Biochemist: The target is phosphoribosyl-ATP diphosphatase: MTNFEKVGLFMKTFGQEVKTSTGLSTDKINSLRISLINEELEELKKAISENNIVEVADALTDILYVVYGAGHAFGIDLDKCFKEVQDSNMSKLGEDGKPIYNEHGKVMKGPKYFKPDLSKFLK

The starting minibinder is: MGFFDIFRGDPLAEPQFRLFMRFLRRGLRRLARAGNTDPLDLAAVLRSALRLTKAEAKTEEALVNVDVFLQYMSWKVTKRIRRAAR

This is the structural model for those sequences.
Amino acid sequence: MTNFEKVGLFMKTFGQEVKTSTGLSTDKINSLRISLINEELEELKKAISENNIVEVADALTDILYVVYGAGHAFGIDLDKCFKEVQDSNMSKLGEDGKPIYNEHGKVMKGPKYFKPDLSKFLK
Amino acid sequence: MGFFDIFRGDPLAEPQFRLFMRFLRRGLRRLARAGNTDPLDLAAVLRSALRLTKAEAKTEEALVNVDVFLQYMSWKVTKRIRRAAR
């Protein structure tokens, strides 16, 4: 099971809706999902300010958890979306799998570059 | 923005939240007295609190409120238990 799927299992286990179709929820649920992410982000800021690396790792992991939770709450397959974005990012490389640089040292888009299309994973 | 900003008024004043927390606290105290940290038994307590609170919900707004409380509290309670184990 992927981390996204594990979060889906958590939500089902605790009686939360895991949507099978893509769409925003009620205003209150949409706001809840935003607030869960904001709360974990604030904990990350606090952990960094206290120079507490264990709490930084915990906060980062909780951010992943509530972001995946929002994906399930909105019926967005974040595994497929992440793969599309990752493949697009890596498509900037040349045929040899290495960055292409112009004469000024700037990374250029390779010949296989493509823009991510997330709409094909939304149902 | 925080959880309490989701509601127009104080969410602790909402009848559905008070009722949900009453059932939830009762179930959690029973697990704690038994020393039970099984995630499945925790899930059963949360689902029971949801079911009992939904049985009293008479409006669509009340049902949405119960759903919000469930999602928030299941995360916060689970997180609290993990942190207490460290």

How does it sit?

Structural biologist: Binder helix 4 runs from the target's K28, I29 and L32 to an acidic patch including E40 and D62. Helix 3 gathers around target F14, and helix 1 rests against target L32. All the structures and binding effects we discuss come from computation rather than measurement.

Biochemist: The first trial makes N65Q and V68Y in helix 4. N65 hydrogen-bonds to target K28, and V68 lies against target K28, I29 and L32. Does this variant bind more tightly than the start?

Structural biologist: No; predicted binding is weaker. No reliable pose emerges, so I can't describe new contacts. Tyrosine may be too bulky here, but either change could be responsible.

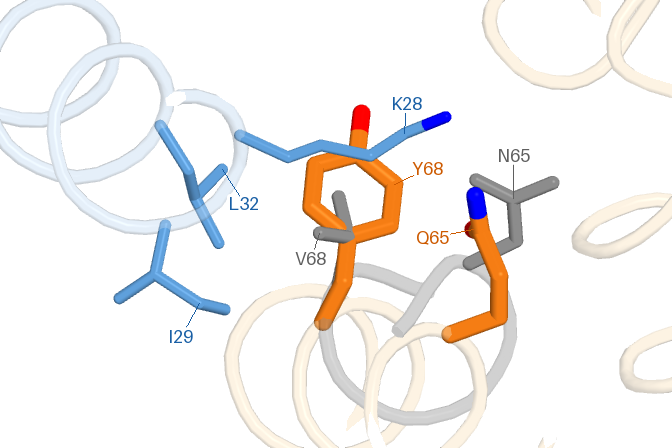
V68Y and N65Q, with old side chains in gray, new ones in orange, and target K28, I29 and L32 in blue. Throughout, dashed lines are the polar contacts of just the one model drawn; a bond that most other predictions lack is treated as absent in the text.

Biochemist: F7 in helix 1 grazes target K28, and D67 in helix 4 leans on target I29. Might F7W with D67S be expected to bind more poorly?

Structural biologist: No; predicted binding is similar, so the start remains the current lead. W7 settles against target K28, while S67 only brushes target I29 and binder I6 loses target K28. Gains and losses may cancel.

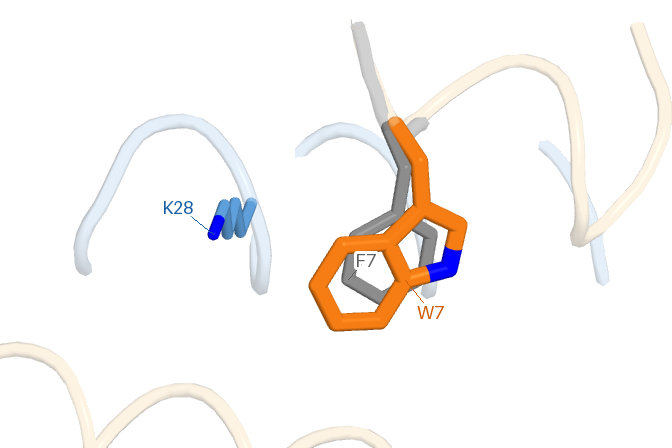
F7W beside target K28.

Biochemist: Loop residue R8 has no lasting target contact, while A43 in helix 3 nestles against target T13 and F14. What do you predict R8P with A43G does to complex formation?

Structural biologist: It is predicted to be unaffected, and neither change is kept. P8 also makes no stable contact, and G43 only skims alanine's partners. A smaller residue seems tolerable at 43.

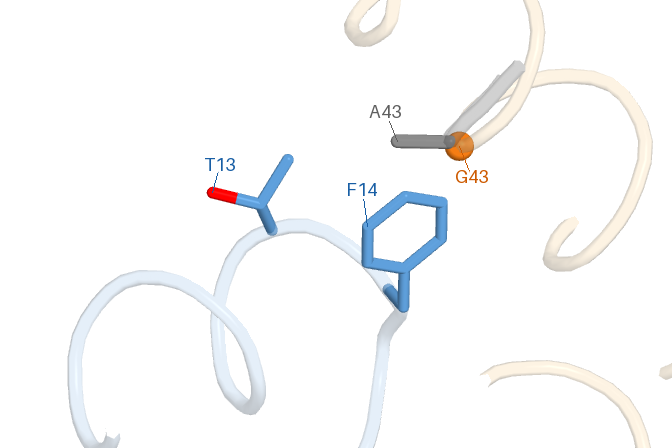
A43G beside target T13 and F14.

Biochemist: V64 in helix 4 touches target T26 and K28. Should V64N go into the affinity-maturation round?

Structural biologist: It's optional; modelled binding seems unaffected, and valine stays. Asparagine keeps both neighbours and adds a hydrogen bond to target T26, which may only repay the cost of taking its amide out of water.

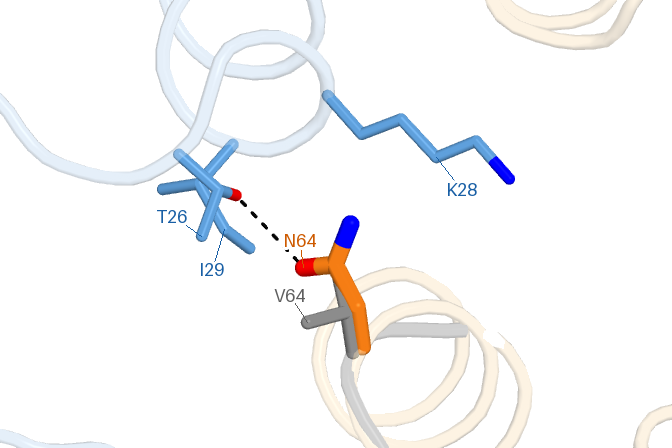
V64N with target T26, K28 and I29.

Biochemist: In helix 3, P39 lightly touches target F14, and L50 grazes target G15. Does P39I with L50R bind more tightly than the current lead?

Structural biologist: Yes, it is predicted to bind far more tightly, and both changes carry forward. I39 presses against target F14, while R50 lies against target G15 and hydrogen-bonds to its backbone. Isoleucine may bury the aromatic ring better and suit the helix better than proline, but this trial doesn't separate the two changes.

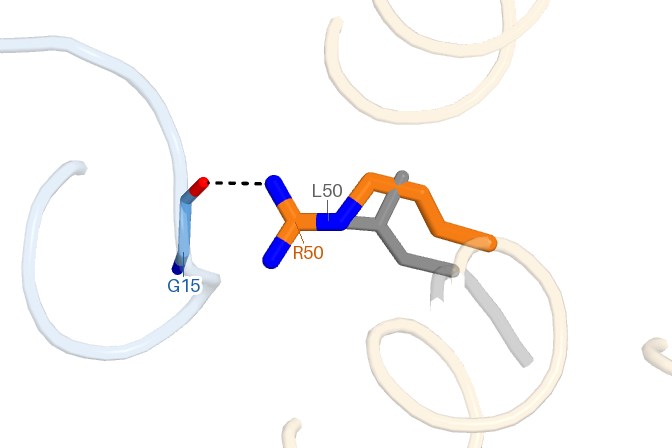
L50R beside target G15.

Biochemist: P15 in helix 2 has no persistent contact with the target. Might P15E bind more poorly?

Structural biologist: No; it is expected to bind better, and becomes the current lead. E15 has no persistent contact either, so direct contacts don't explain the gain. Elsewhere, binder D10 forms a salt bridge with target K28, and binder L70 meets target G15. Replacing proline might steady helix 2 or reposition the nearby loop.

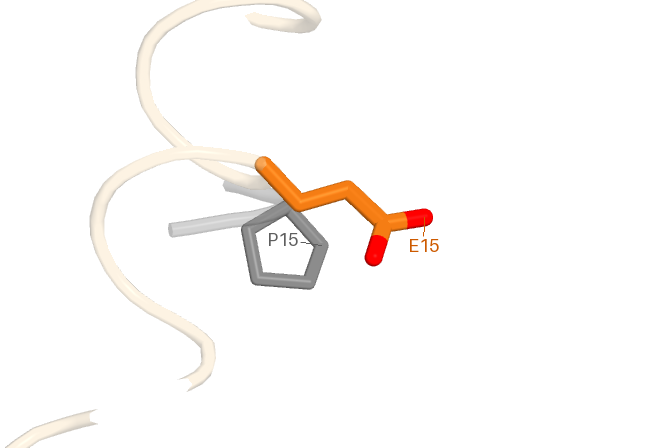
P15E, with no target residue near enough to draw.

Biochemist: Loop residue G2 brushes target S35. W75 in helix 4 hydrogen-bonds to target E40 and rests on target D62, Y65 and V66. How would G2S with W75H affect complex formation?

Structural biologist: The prediction leaves it unaffected, so neither is adopted. S2 still brushes target S35. H75 keeps the bond to target E40 and sits against target L36 and V66, suggesting that a smaller hydrogen-bonding ring can serve.

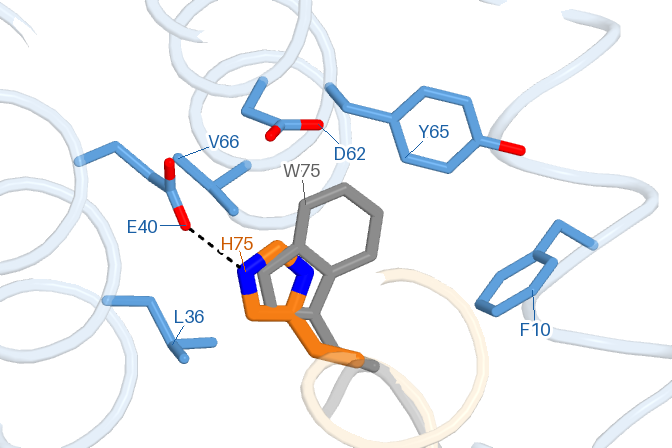
W75H among target F10, L36, E40, D62, Y65 and V66.

Biochemist: R50 hydrogen-bonds to the backbone of target G15, and D67 now only skims target I29. Should R50H with D67A go into affinity maturation?

Structural biologist: They're optional; computed binding is about the same, and the current lead stands. A67 still skims target I29, H50 has no dependable contact, and binder S74 gains a hydrogen bond to target Q16. The arginine's bond thus seems dispensable. That hints at a role for P39I in the earlier gain, without isolating it.

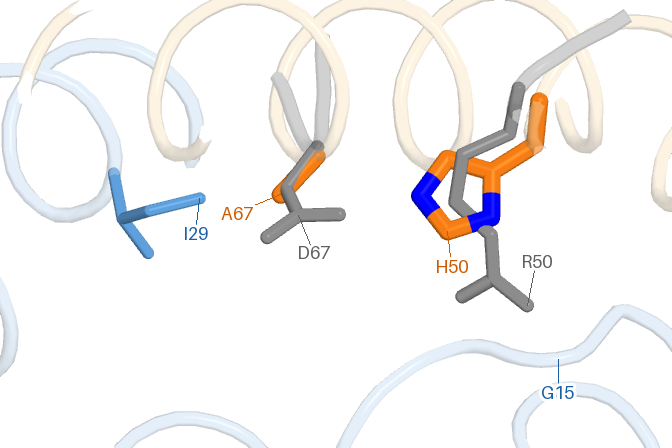
D67A and R50H with target G15 and I29.

Biochemist: I6 in helix 1 contacts target K28, S31 and L32, and A43 sits against target T13 and F14. Does I6M with A43D bind more tightly?

Structural biologist: No; predicted binding is far weaker. M6 keeps the same partners, whereas D43 retains only target F14, and binder R47 loses its contact with that ring. A larger, charged group beside phenylalanine is a plausible cause, though methionine can't be cleared.

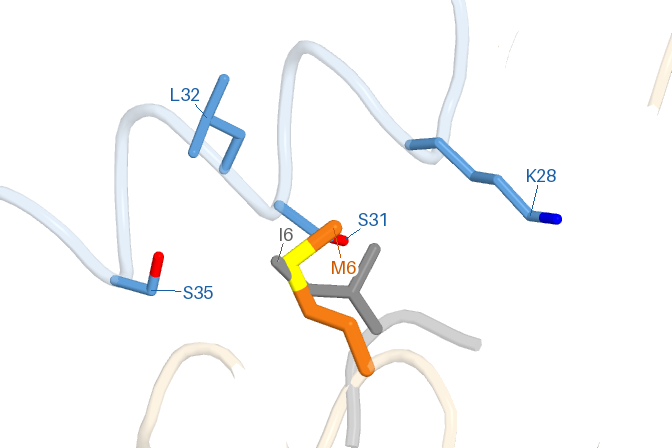
I6M with target K28, S31, L32 and S35.

Biochemist: Take that same alanine, against target T13 and F14. Might A43Y alone be expected to bind more poorly?

Structural biologist: Yes, much poorer binding is expected. Tyrosine touches both residues, but binder I39, L42 and R47 all lose target F14. It probably crowds its neighbours off the ring. With glycine tolerated and the aspartate variant faring badly, position 43 appears to need a small residue.

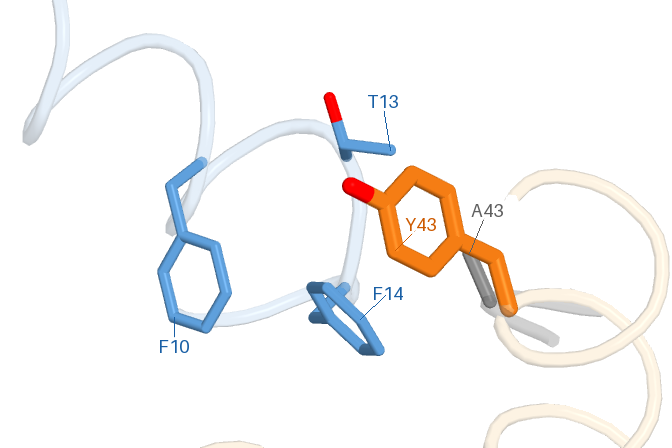
A43Y with target F10, T13 and F14.

Biochemist: L46, also in helix 3, lies against target F14. Predict the effect of L46K on complex formation.

Structural biologist: It is predicted to be strongly disfavoured. Lysine still reaches target F14, but binder A43 loses target T13 and F14, and binder R47 loses its hydrogen bond to the target's T13 backbone. A charge within this hydrophobic cluster likely unsettles the whole fit.

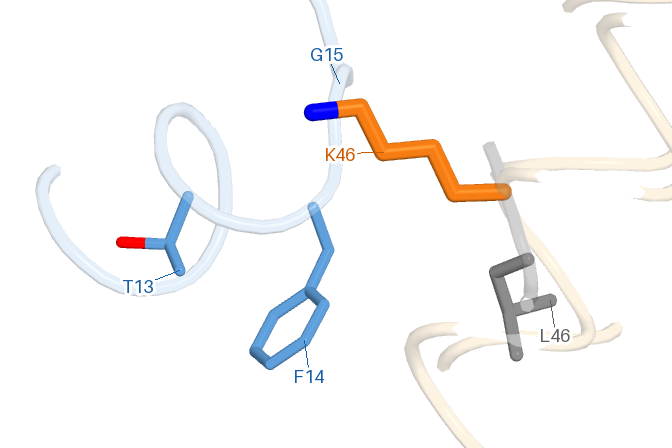
L46K with target T13, F14 and G15.

Biochemist: E61 in helix 4 rests against target K28 and forms a salt bridge with it. Does E61Q belong in the maturation round?

Structural biologist: It's optional; predicted binding hardly moves, so glutamate stays. Glutamine hydrogen-bonds to the same lysine, which suggests a neutral polar partner is enough.

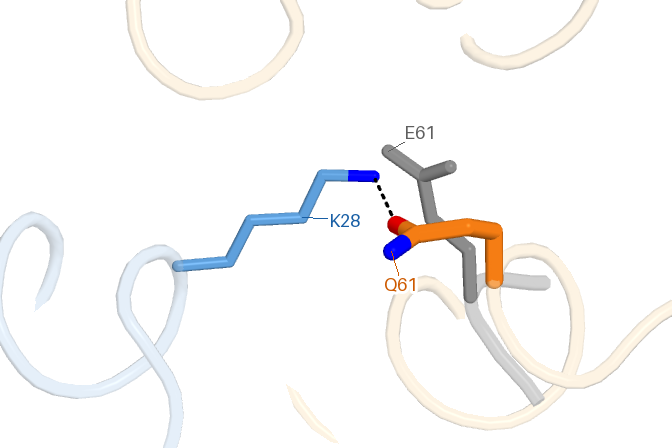
E61Q beside target K28.

Biochemist: In helix 4, L70 touches target G15 and Q16, and K76 forms a salt bridge with target E39. Does L70Y with K76R bind more tightly than the current lead?

Structural biologist: No; modelled binding is weaker. R76 preserves the salt bridge. Y70 shifts onto target F14 and hydrogen-bonds to its backbone, while binder R47 loses target F14 and binder A43 loses target T13. Tyrosine may be intruding on helix 3, although the two changes aren't separated.

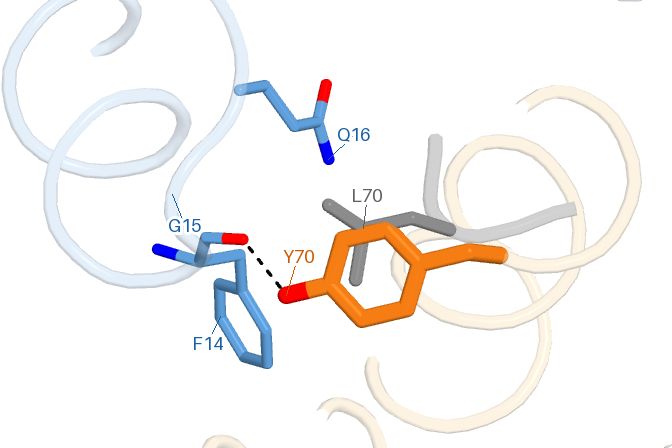
L70Y with target F14, G15 and Q16.

Biochemist: Q71 in helix 4 contacts target Q16 and L32 and hydrogen-bonds to target R33. Might Q71R weaken binding?

Structural biologist: No; binding is expected to be similar, and glutamine remains. Arginine gives up the hydrogen bond, keeps the other partners and reaches target I29, which binder V68 loses. Binder Y72 gains a hydrogen bond to target E39, so the exchange may be roughly even.

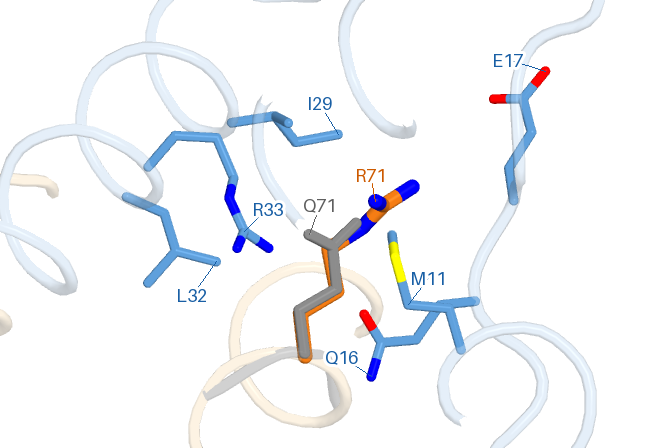
Q71R among target M11, Q16, E17, I29, L32 and R33.

Biochemist: Return to W75, bonded to target E40 and resting on target D62, Y65 and V66. What does W75H alone do to complex formation?

Structural biologist: It is predicted to leave it unaffected, and tryptophan stays. Histidine again bonds to target E40 and touches target L36 and V66. This supports the inference that tryptophan's full bulk is unnecessary.

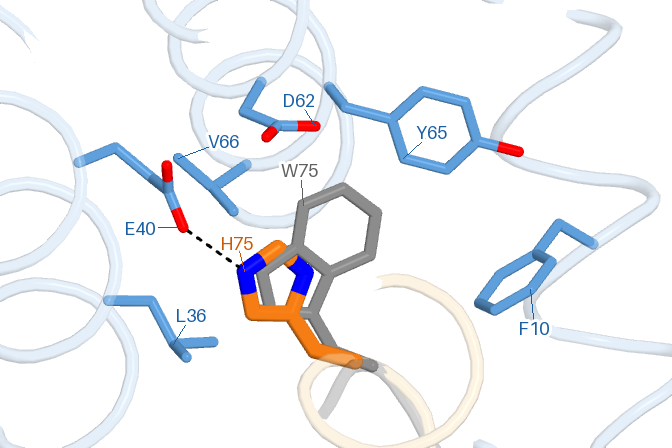
W75H with target F10, L36, E40, D62, Y65 and V66.

Biochemist: L42 in helix 3 contacts target F14, and R82 in helix 4 forms salt bridges with target D58 and D62. Should L42R with R82P go into affinity maturation?

Structural biologist: No; the pair is predicted to undermine binding severely. Neither new residue holds a target contact, and the salt bridges from binder K79 to target E43 and binder R86 to target E55 disappear. Arginine may be too polar for the aromatic patch, and proline may disrupt helix 4. Either or both could account for the loss.

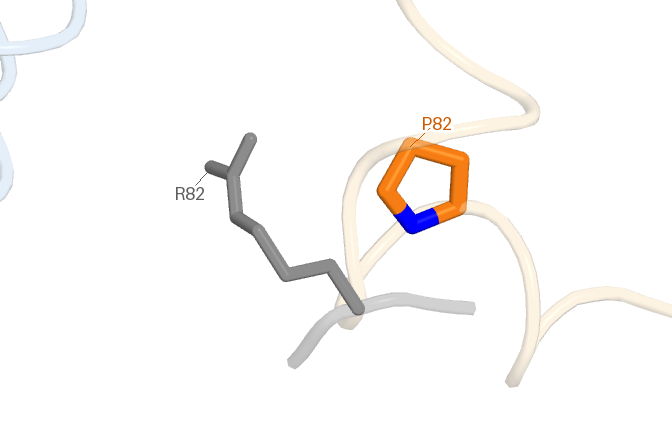
R82P, with the old binder overlaid on the new pose and no target residue near enough to draw.

Biochemist: Which design comes out best overall?

Structural biologist: The one carrying P15E, P39I and L50R, which has a confidently modelled interface and is predicted to bind far better than the start: MGFFDIFRGDPLAEEQFRLFMRFLRRGLRRLARAGNTDILDLAAVLRSARRLTKAEAKTEEALVNVDVFLQYMSWKVTKRIRRAAR

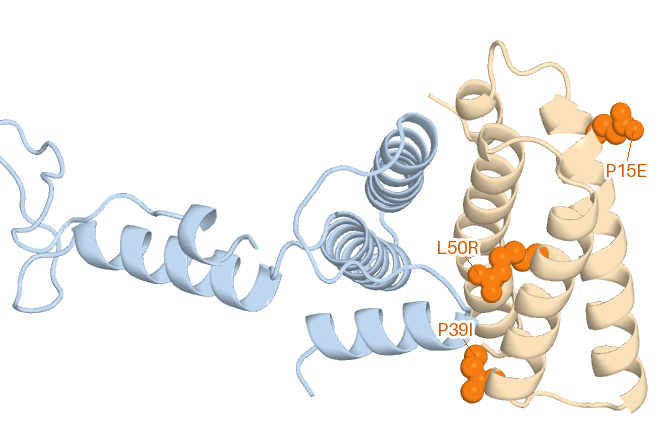
The whole final complex, with the target in pale blue, the binder in pale orange and side chains that differ from the start as orange spheres.

Biochemist: So what does this target want from a binder?

Structural biologist: The predictions chiefly favour a snug hydrophobic cradle around target F14, built from binder I39, L42 and L46 with a small residue at 43. Binder R47 adds hydrogen bonds to the adjacent target backbone.

Along helix 4, they favour keeping V68 against target I29 and L32, L70 beside target G15 and Q16, and a hydrogen-bonding ring at 75 facing target E40. Positive side chains at binder 76, 79, 82, 83 and 86 complement the acidic patch. Away from the interface, glutamate is preferred to proline at binder 15, while binder 50, 61, 64, 67 and 71 accept the alternatives tried.

The predictions argue against bulk at binder 43 and charge within the cradle. Less certainly, because the changes come in pairs, they also discourage tyrosine at binder 68 or 70 and proline late in helix 4.